# Design review: a nanobody against ThiS

The starting design was a 122-residue nanobody (VHH) modelled against the sulfur carrier protein ThiS from Mogibacterium. Its structures, and every effect on binding described here, came from computation and not from experiment.

Target sequence: MTAANKRIEGNRQIIKSIMKGGENLIKVNGKEIEYTSGMTVQDLVISLSYSTSCIAVERLGEIIPKKNYADTLINDGDKIEIVCLMGGG

Starting nanobody: QVQLQESGGGLVQAGDSLRLSCTTSGSPVSRYTIGWFRQAPGEEREFGASIYIDGRTNYADSVKGRFTISRDNAKNTVYLQMNSLKAEDTAVYYCAAVPLGTPLYEDPRLYWGQGTQVTVSS

Predicted complex (target, then binder):
Amino acid sequence: MTAANKRIEGNRQIIKSIMKGGENLIKVNGKEIEYTSGMTVQDLVISLSYSTSCIAVERLGEIIPKKNYADTLINDGDKIEIVCLMGGG
Amino acid sequence: QVQLQESGGGLVQAGDSLRLSCTTSGSPVSRYTIGWFRQAPGEEREFGASIYIDGRTNYADSVKGRFTISRDNAKNTVYLQMNSLKAEDTAVYYCAAVPLGTPLYEDPRLYWGQGTQVTVSS
Repeated sequence: MTAANKRIEGNRQIIKSIMKGGENLIKVNGKEIEYTSGMTVQDLVISLSYSTSCIAVERLGEIIPKKNYADTLINDGDKIEIVCLMGGG
Repeated sequence: QVQLQESGGGLVQAGDSLRLSCTTSGSPVSRYTIGWFRQAPGEEREFGASIYIDGRTNYADSVKGRFTISRDNAKNTVYLQMNSLKAEDTAVYYCAAVPLGTPLYEDPRLYWGQGTQVTVSS
């Protein structure tokens, strides 16, 4: 085990203590990613550097209204699609 | 990148109160979940309290009821109010910051302050 790998695992354990051992495995645009628990939809889109004015967010087949981003918790197993509303180039 | 600076430590008597501050620079405190840890000599670093970005709080059983964590986003600061201090609260106190949506699969970002000494004499 390299020193870098030991530090990464140590950081994971510290983060779990701060978050009360909570983490979520979610799917974002088809990619499975493990995230810290307790975050909202707004937290997620900010962490991914999206502007909330430019996107639509679908969770488990339902569009989340932008007004609800801050009040909607991300749950373990959520399937989230984020669509950029400024078309492709 | 975020930097954390603790302040407010010192020497106090048992029964006294003390307020620690953890101030962020380079990034707003509102983008982090903040935790306070402490480490007494010869011991492992121990979780004390945390405050989520949405304001929810968690406390270790050893400090619950005596310590209160709070956040002031306008000042980019998280506070730890420590009341009814005991000799066993003597430690170096560290704040730690976890960014929003930290993916645990990759190298998770975790930022620490330098620590502030709290010494409680009887």

Both chains are numbered sequentially, with no antibody numbering scheme. The nanobody lay against a target helix carrying Ile14, Ile15 and Ile18, covering it with framework residues Phe37, Phe47 and Trp112 and CDR3 residues Val98, Pro108 and Leu110. In CDR2, Ser50 and Tyr52 hydrogen-bonded to the backbone of target Ile18 and Met19. The rest of CDR3 reached across to target Arg12, Glu34, Thr36, Asp43 and Ser47.

Each round mutated the incumbent, the best design up to that point, and was judged against it.

## 1. Gly101Ala/Arg109Glu

Predicted affinity increased with Gly101Ala/Arg109Glu, and both CDR3 mutations were carried forward. Gly101 had only grazed the target, whereas alanine packed against target Met39 and made a backbone hydrogen bond to target Ser47. Position 109 stayed at the fringe of target Ile15. A methyl group filling space and steadying the loop could explain the gain, but the charge reversal at 109 may also have contributed.

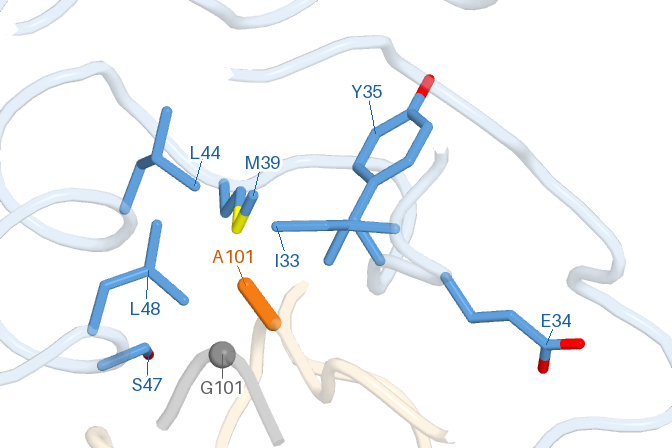
Gly101Ala near target Met39, Ser47 and Leu48, with the old side chain gray, the new one orange and target residues blue. Dashes in these pictures mark polar contacts in a single prediction; the text counts only contacts that most of the models share.

## 2. Leu104Phe

Leu104Phe, in CDR3, brought a predicted loss and was dropped. Phenylalanine kept leucine's contacts with target Arg12, Ile15 and Glu34 but lost target Lys16, and the binder's Pro103 came off target Ile33. The larger, flat ring may have displaced the neighboring stretch of loop.

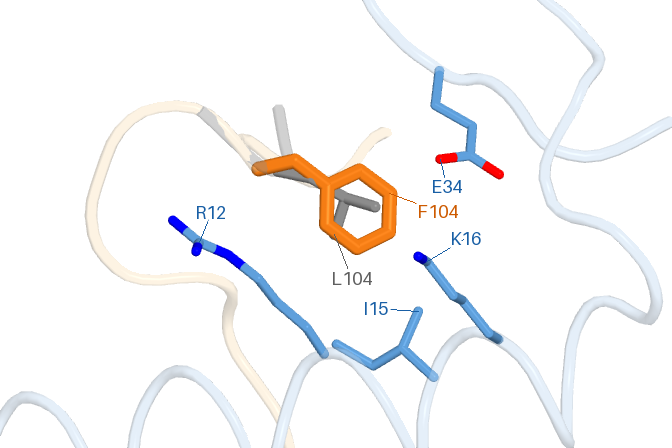
Leu104Phe among target Arg12, Ile15, Lys16 and Glu34.

## 3. Pro103Leu

Pro103Leu was predicted to be harmful, so proline stayed. This CDR3 proline had rested on target Ile33 and Leu48. Leucine instead met target Ile15 and made a backbone hydrogen bond to target Arg12, while the whole pose shifted. The compact ring probably held the loop in a shape that leucine could not maintain.

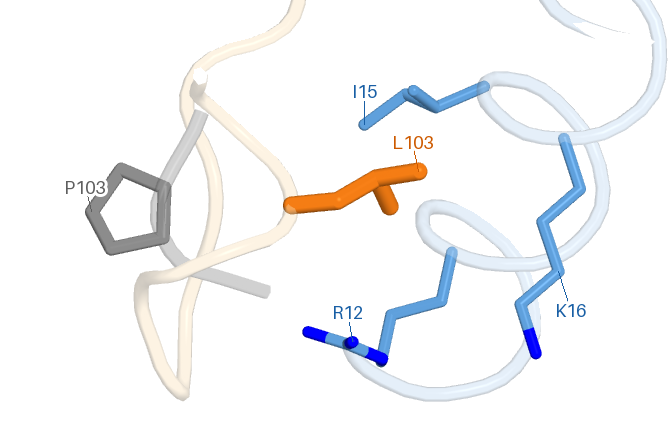
Pro103Leu near target Arg12, Ile15 and Lys16, with the old binder laid onto the new pose.

## 4. Asp107Val

With Asp107Val in CDR3, predicted affinity decreased, and the incumbent stood. Valine still packed on target Ile8 but could not reproduce aspartate's salt bridge with target Arg7. The binder's Tyr105 also lost its backbone hydrogen bond to target Arg12. An acid seemed better suited to this arginine-bearing part of the target.

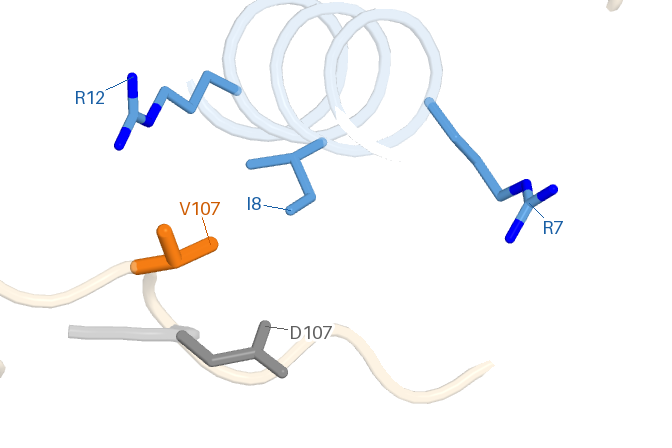
Asp107Val beside target Arg7, Ile8 and Arg12.

## 5. Glu106Leu

Glu106Leu gave a predicted gain and joined the incumbent. Both residues at this CDR3 position engaged target Arg12 through a backbone hydrogen bond, and the binder's Leu104 added one to target Glu34. Leucine made no new contact itself, so any benefit was probably indirect, perhaps through loop shape.

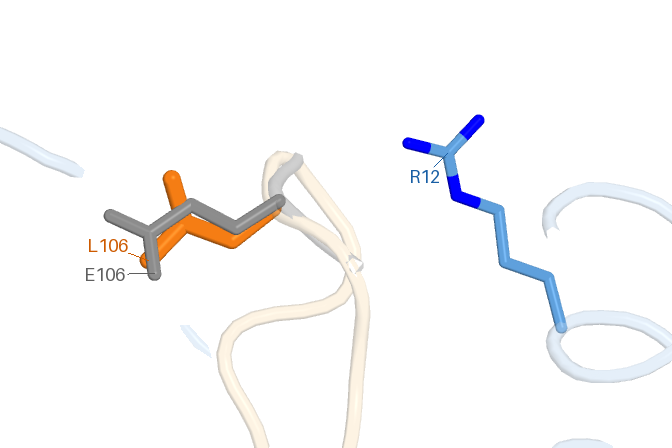
Glu106Leu next to target Arg12.

## 6. Leu106Ile

Predicted affinity decreased with Leu106Ile, and leucine was retained. The position's backbone bond to target Arg12 survived, but binder Tyr52, Leu104 and Tyr105 lost hydrogen bonds to target Met19, Glu34 and Arg12, respectively. Isoleucine is similarly hydrophobic but branches closer to the backbone, which may have strained the loop.

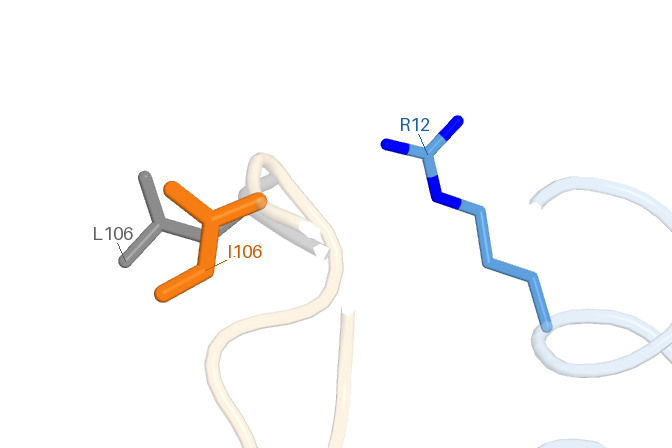
Leu106Ile next to target Arg12.

## 7. Pro103Thr

Pro103Thr produced a large predicted loss and was discarded. Threonine kept proline's contact with target Ile33 but not with target Leu48, and the adjacent binder Leu104 lost its backbone bond to target Glu34. As with leucine, removing the ring appeared to cost both local packing and the placement of nearby residues.

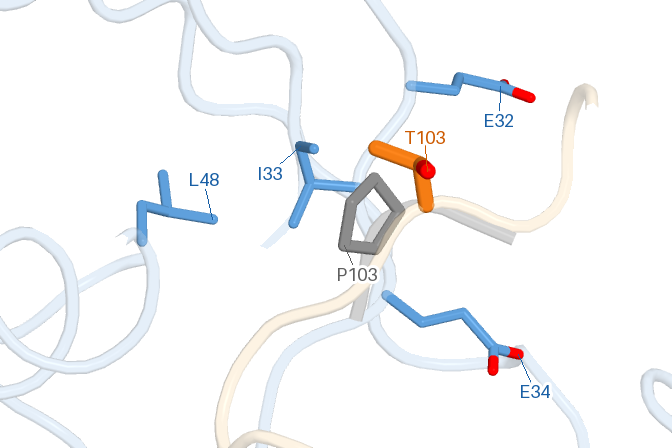
Pro103Thr with target Glu32, Ile33, Glu34 and Leu48.

## 8. Thr102Arg

Thr102Arg, in CDR3, was predicted to be helpful and was carried forward. Threonine had packed on target Ile15 and paired backbone to backbone with target Glu34. Arginine kept that pairing, added a salt bridge to Glu34 and a hydrogen bond to target Thr36, and packed on target Met19. Its long stem and charged tip apparently suited this mixed hydrophobic and acidic surface, outweighing the contacts that binder Thr33 and Tyr52 lost with target Thr36.

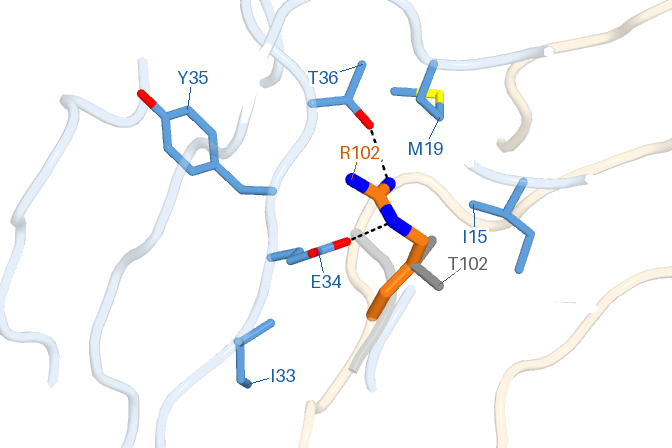
Thr102Arg amid target Ile15, Met19, Glu34 and Thr36.

## 9. Tyr105Ala

Predicted affinity decreased sharply with Tyr105Ala, which was not kept. The CDR3 tyrosine had lain against target Lys31, whereas alanine only brushed target Arg12. The binder's Arg102 also lost its hydrogen bond to target Thr36. An aromatic ring offers a broad face to a lysine side chain, and here it may have braced the loop as well.

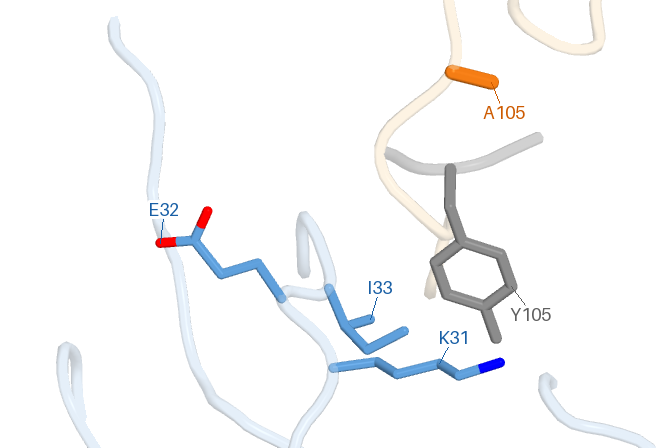
Tyr105Ala near target Lys31, Glu32 and Ile33.

## 10. Leu110Ile

Leu110Ile was predicted to be harmless but brought no clear benefit, so the incumbent remained. Isoleucine preserved this CDR3 position's packing on target Asn11 and Ile14 and also reached target Ile15. The helix face seemed to accept either aliphatic shape.

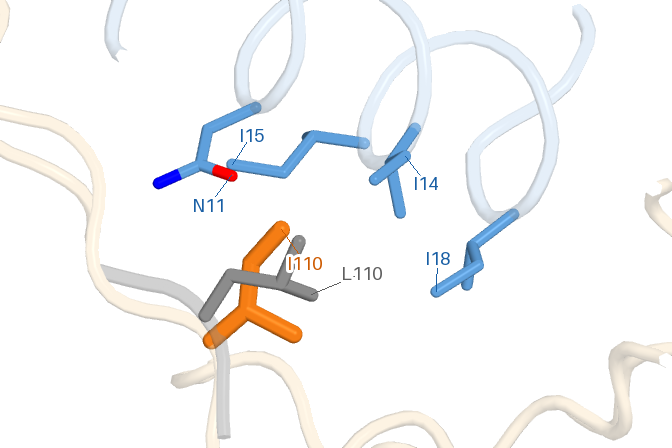
Leu110Ile against target Asn11, Ile14, Ile15 and Ile18.

## 11. Ile53Gly/Pro103Thr

A large predicted loss followed Ile53Gly/Pro103Thr, and neither mutation was retained. Ile53 in CDR2 had skimmed the target loop around Thr36 to Met39, where glycine made no lasting contact. Thr103 again lacked proline's contact with target Leu48. Since Pro103Thr alone had been very harmful in the predictions for an earlier incumbent, it could account for this result, leaving the effect of Ile53Gly unknown.

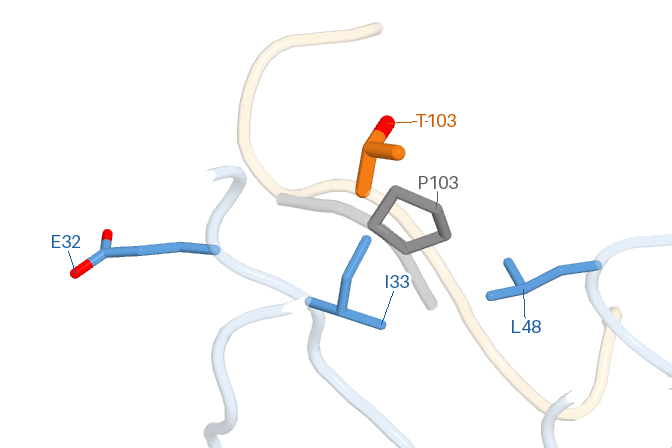
Pro103Thr near target Glu32, Ile33 and Leu48.

## 12. Leu100Met

Leu100Met lowered predicted affinity and was set aside. Methionine kept this CDR3 position's backbone bonds to target Thr36 and its packing on target Met39 and Asp43, but no longer packed on Thr36. Binder Ala101 and Pro103 both came away from target Leu48. Branched leucine probably seated the loop more snugly than the flexible, unbranched chain did.

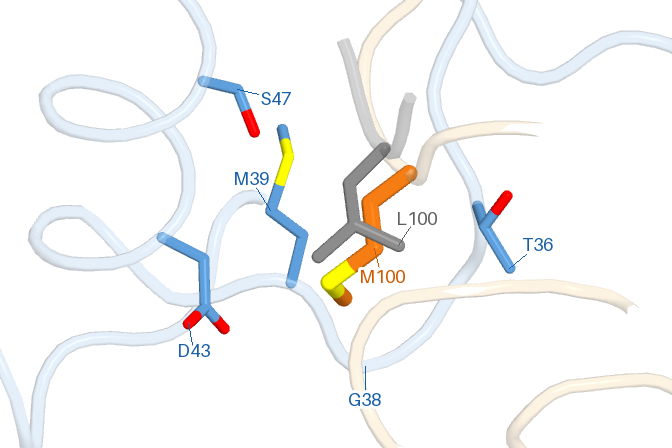
Leu100Met among target Thr36, Met39, Asp43 and Ser47.

## 13. Pro103Val

Pro103Val was predicted to be very harmful, and proline again stayed. Valine touched target Ile33 but missed target Leu48, and binder Arg102 lost its bond to target Thr36. Being nonpolar and close to proline in size was not enough, which suggested that the ring's shape and backbone constraint mattered.

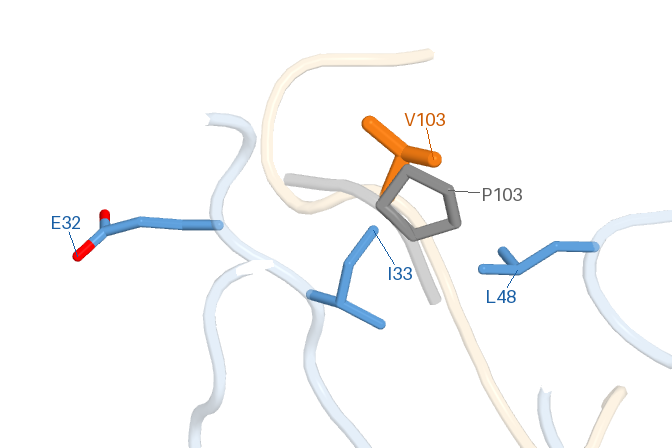
Pro103Val near target Glu32, Ile33 and Leu48.

## 14. Thr33Ala/Tyr105Leu

Thr33Ala/Tyr105Leu caused a steep decrease in predicted affinity, and both were dropped. In CDR1, alanine kept threonine's contact with target Met19 but lost target Ile18. Leu105 gave up tyrosine's packing on target Lys31 and made a backbone bond to target Arg12. The result echoed Tyr105Ala, although the two mutations' shares could not be separated.

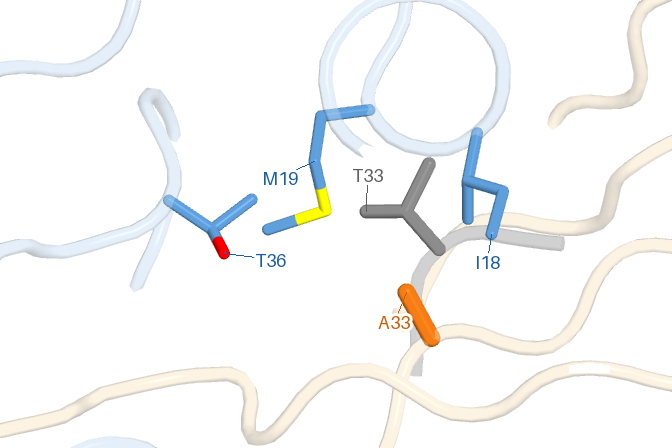
Thr33Ala beside target Ile18, Met19 and Thr36.

## 15. Pro99Leu

Pro99Leu led to a large predicted loss and was not carried forward. Proline had only slight contact with target Thr36 and Ser47, and leucine with Ser47 alone, so the contacts did not explain the result. This proline may have set the path of CDR3 toward the target.

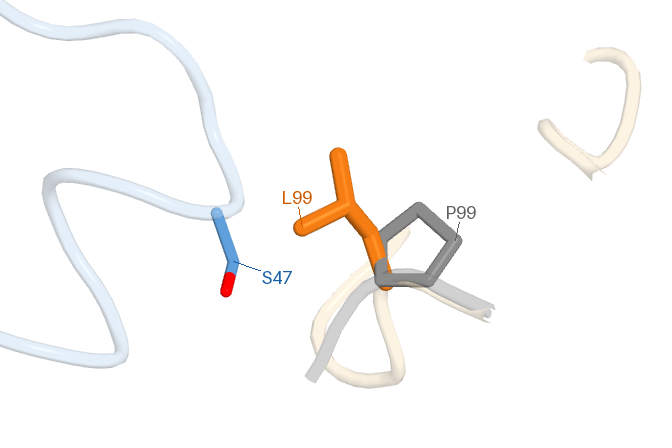
Pro99Leu near target Ser47.

## 16. Tyr52Ala/Asp54Asn

Predicted affinity was essentially unchanged by Tyr52Ala/Asp54Asn in CDR2, and the incumbent was kept. Tyrosine had packed on target Met19 and hydrogen-bonded to the backbone of target Lys20 and Gly21, and alanine replaced none of this. Position 54 stayed marginally in touch with target Ser37. Tyrosine's contacts apparently contributed little, unless the asparagine offset their loss.

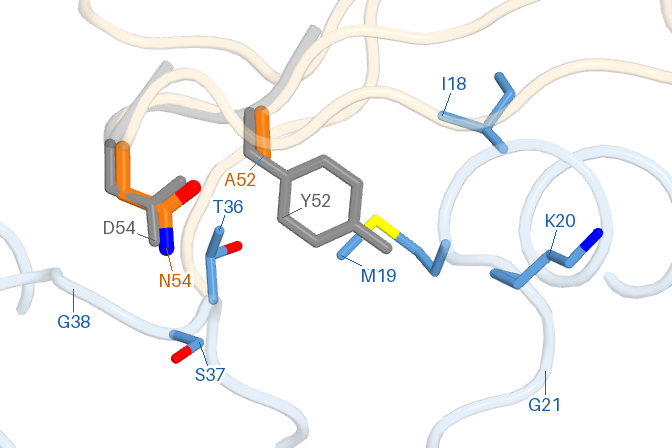
Tyr52Ala/Asp54Asn near target Met19, Lys20, Gly21 and Ser37.

## 17. Arg56Lys/Arg102Lys

Arg56Lys/Arg102Lys was predicted to be strongly harmful, so both arginines stayed. In CDR2, Lys56 lost a faint contact with target Ser37. Lys102 kept the backbone pairing with target Glu34 but lost the salt bridge and the bond to target Thr36, and packed on target Ile15 in place of Met19. Arginine's broad guanidinium group probably offered more than charge at 102, though this round did not isolate that position.

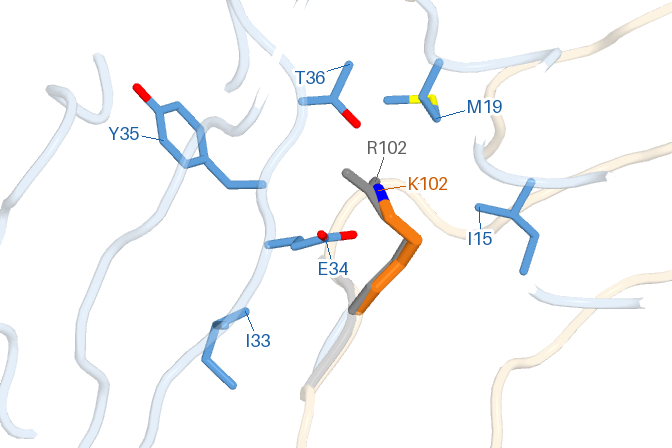
Arg102Lys amid target Ile15, Met19, Glu34 and Thr36.

## 18. Asp54Gln/Pro108Val

Asp54Gln/Pro108Val resulted in a large predicted loss and was discarded. Gln54 in CDR2 gained a hydrogen bond to the backbone of target Ser37 and packed on target Gly38. In CDR3, Val108 traded proline's packing on target Ile8, Asn11 and Arg12 for target Ile15. Losing that seat on the helix was the likelier cause, but neither mutation was tested alone.

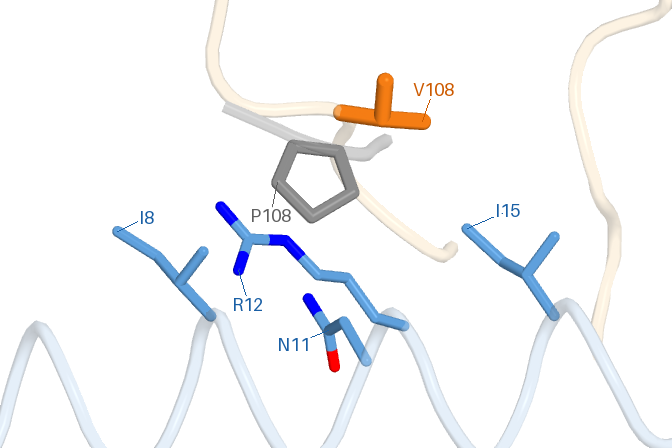
Pro108Val beside target Ile8, Asn11, Arg12 and Ile15.

## The final design

The best design overall was the incumbent from round 8, carrying Gly101Ala/Thr102Arg/Glu106Leu/Arg109Glu. Its predicted affinity was far higher than that of the start, and its interface was modelled with confidence.

Final nanobody: QVQLQESGGGLVQAGDSLRLSCTTSGSPVSRYTIGWFRQAPGEEREFGASIYIDGRTNYADSVKGRFTISRDNAKNTVYLQMNSLKAEDTAVYYCAAVPLARPLYLDPELYWGQGTQVTVSS

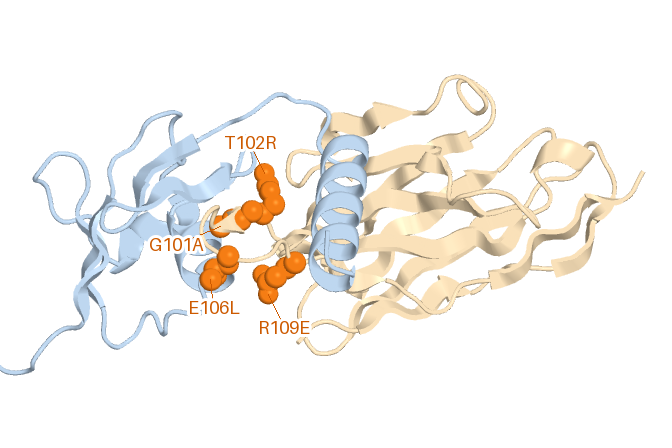
The final complex, with the target pale blue, the binder pale orange and the side chains that differ from the start as orange spheres.

## What this target wants from a binder

The modelled interface rested on hydrophobic cover for target Ile14, Ile15 and Ile18, supplied by binder Phe37, Phe47, Val98, Trp112 and either leucine or isoleucine at 110. Of these positions, only 110 was varied.

The predictions favored a CDR3 that paired its backbone with target Glu32, Glu34 and Thr36. Its preferred side chains were leucine at 100 against target Thr36 and Met39, arginine at 102 against target Glu34, proline at 103 on target Ile33 and Leu48, leucine at 104, and tyrosine at 105 against target Lys31. Pro99 and Leu106 were also favored, probably for loop shape, as was Asp107 near target Arg7, although that salt bridge was absent from the final model. Ala101, Glu109 and Pro108 were supported only by paired mutations.

The predictions argued against replacing the CDR3 prolines, shrinking Tyr105, enlarging Leu104, removing the acid at 107, or treating similar side chains as interchangeable at 100, 106 and probably 102. CDR2 positions 52 and 54 looked more forgiving.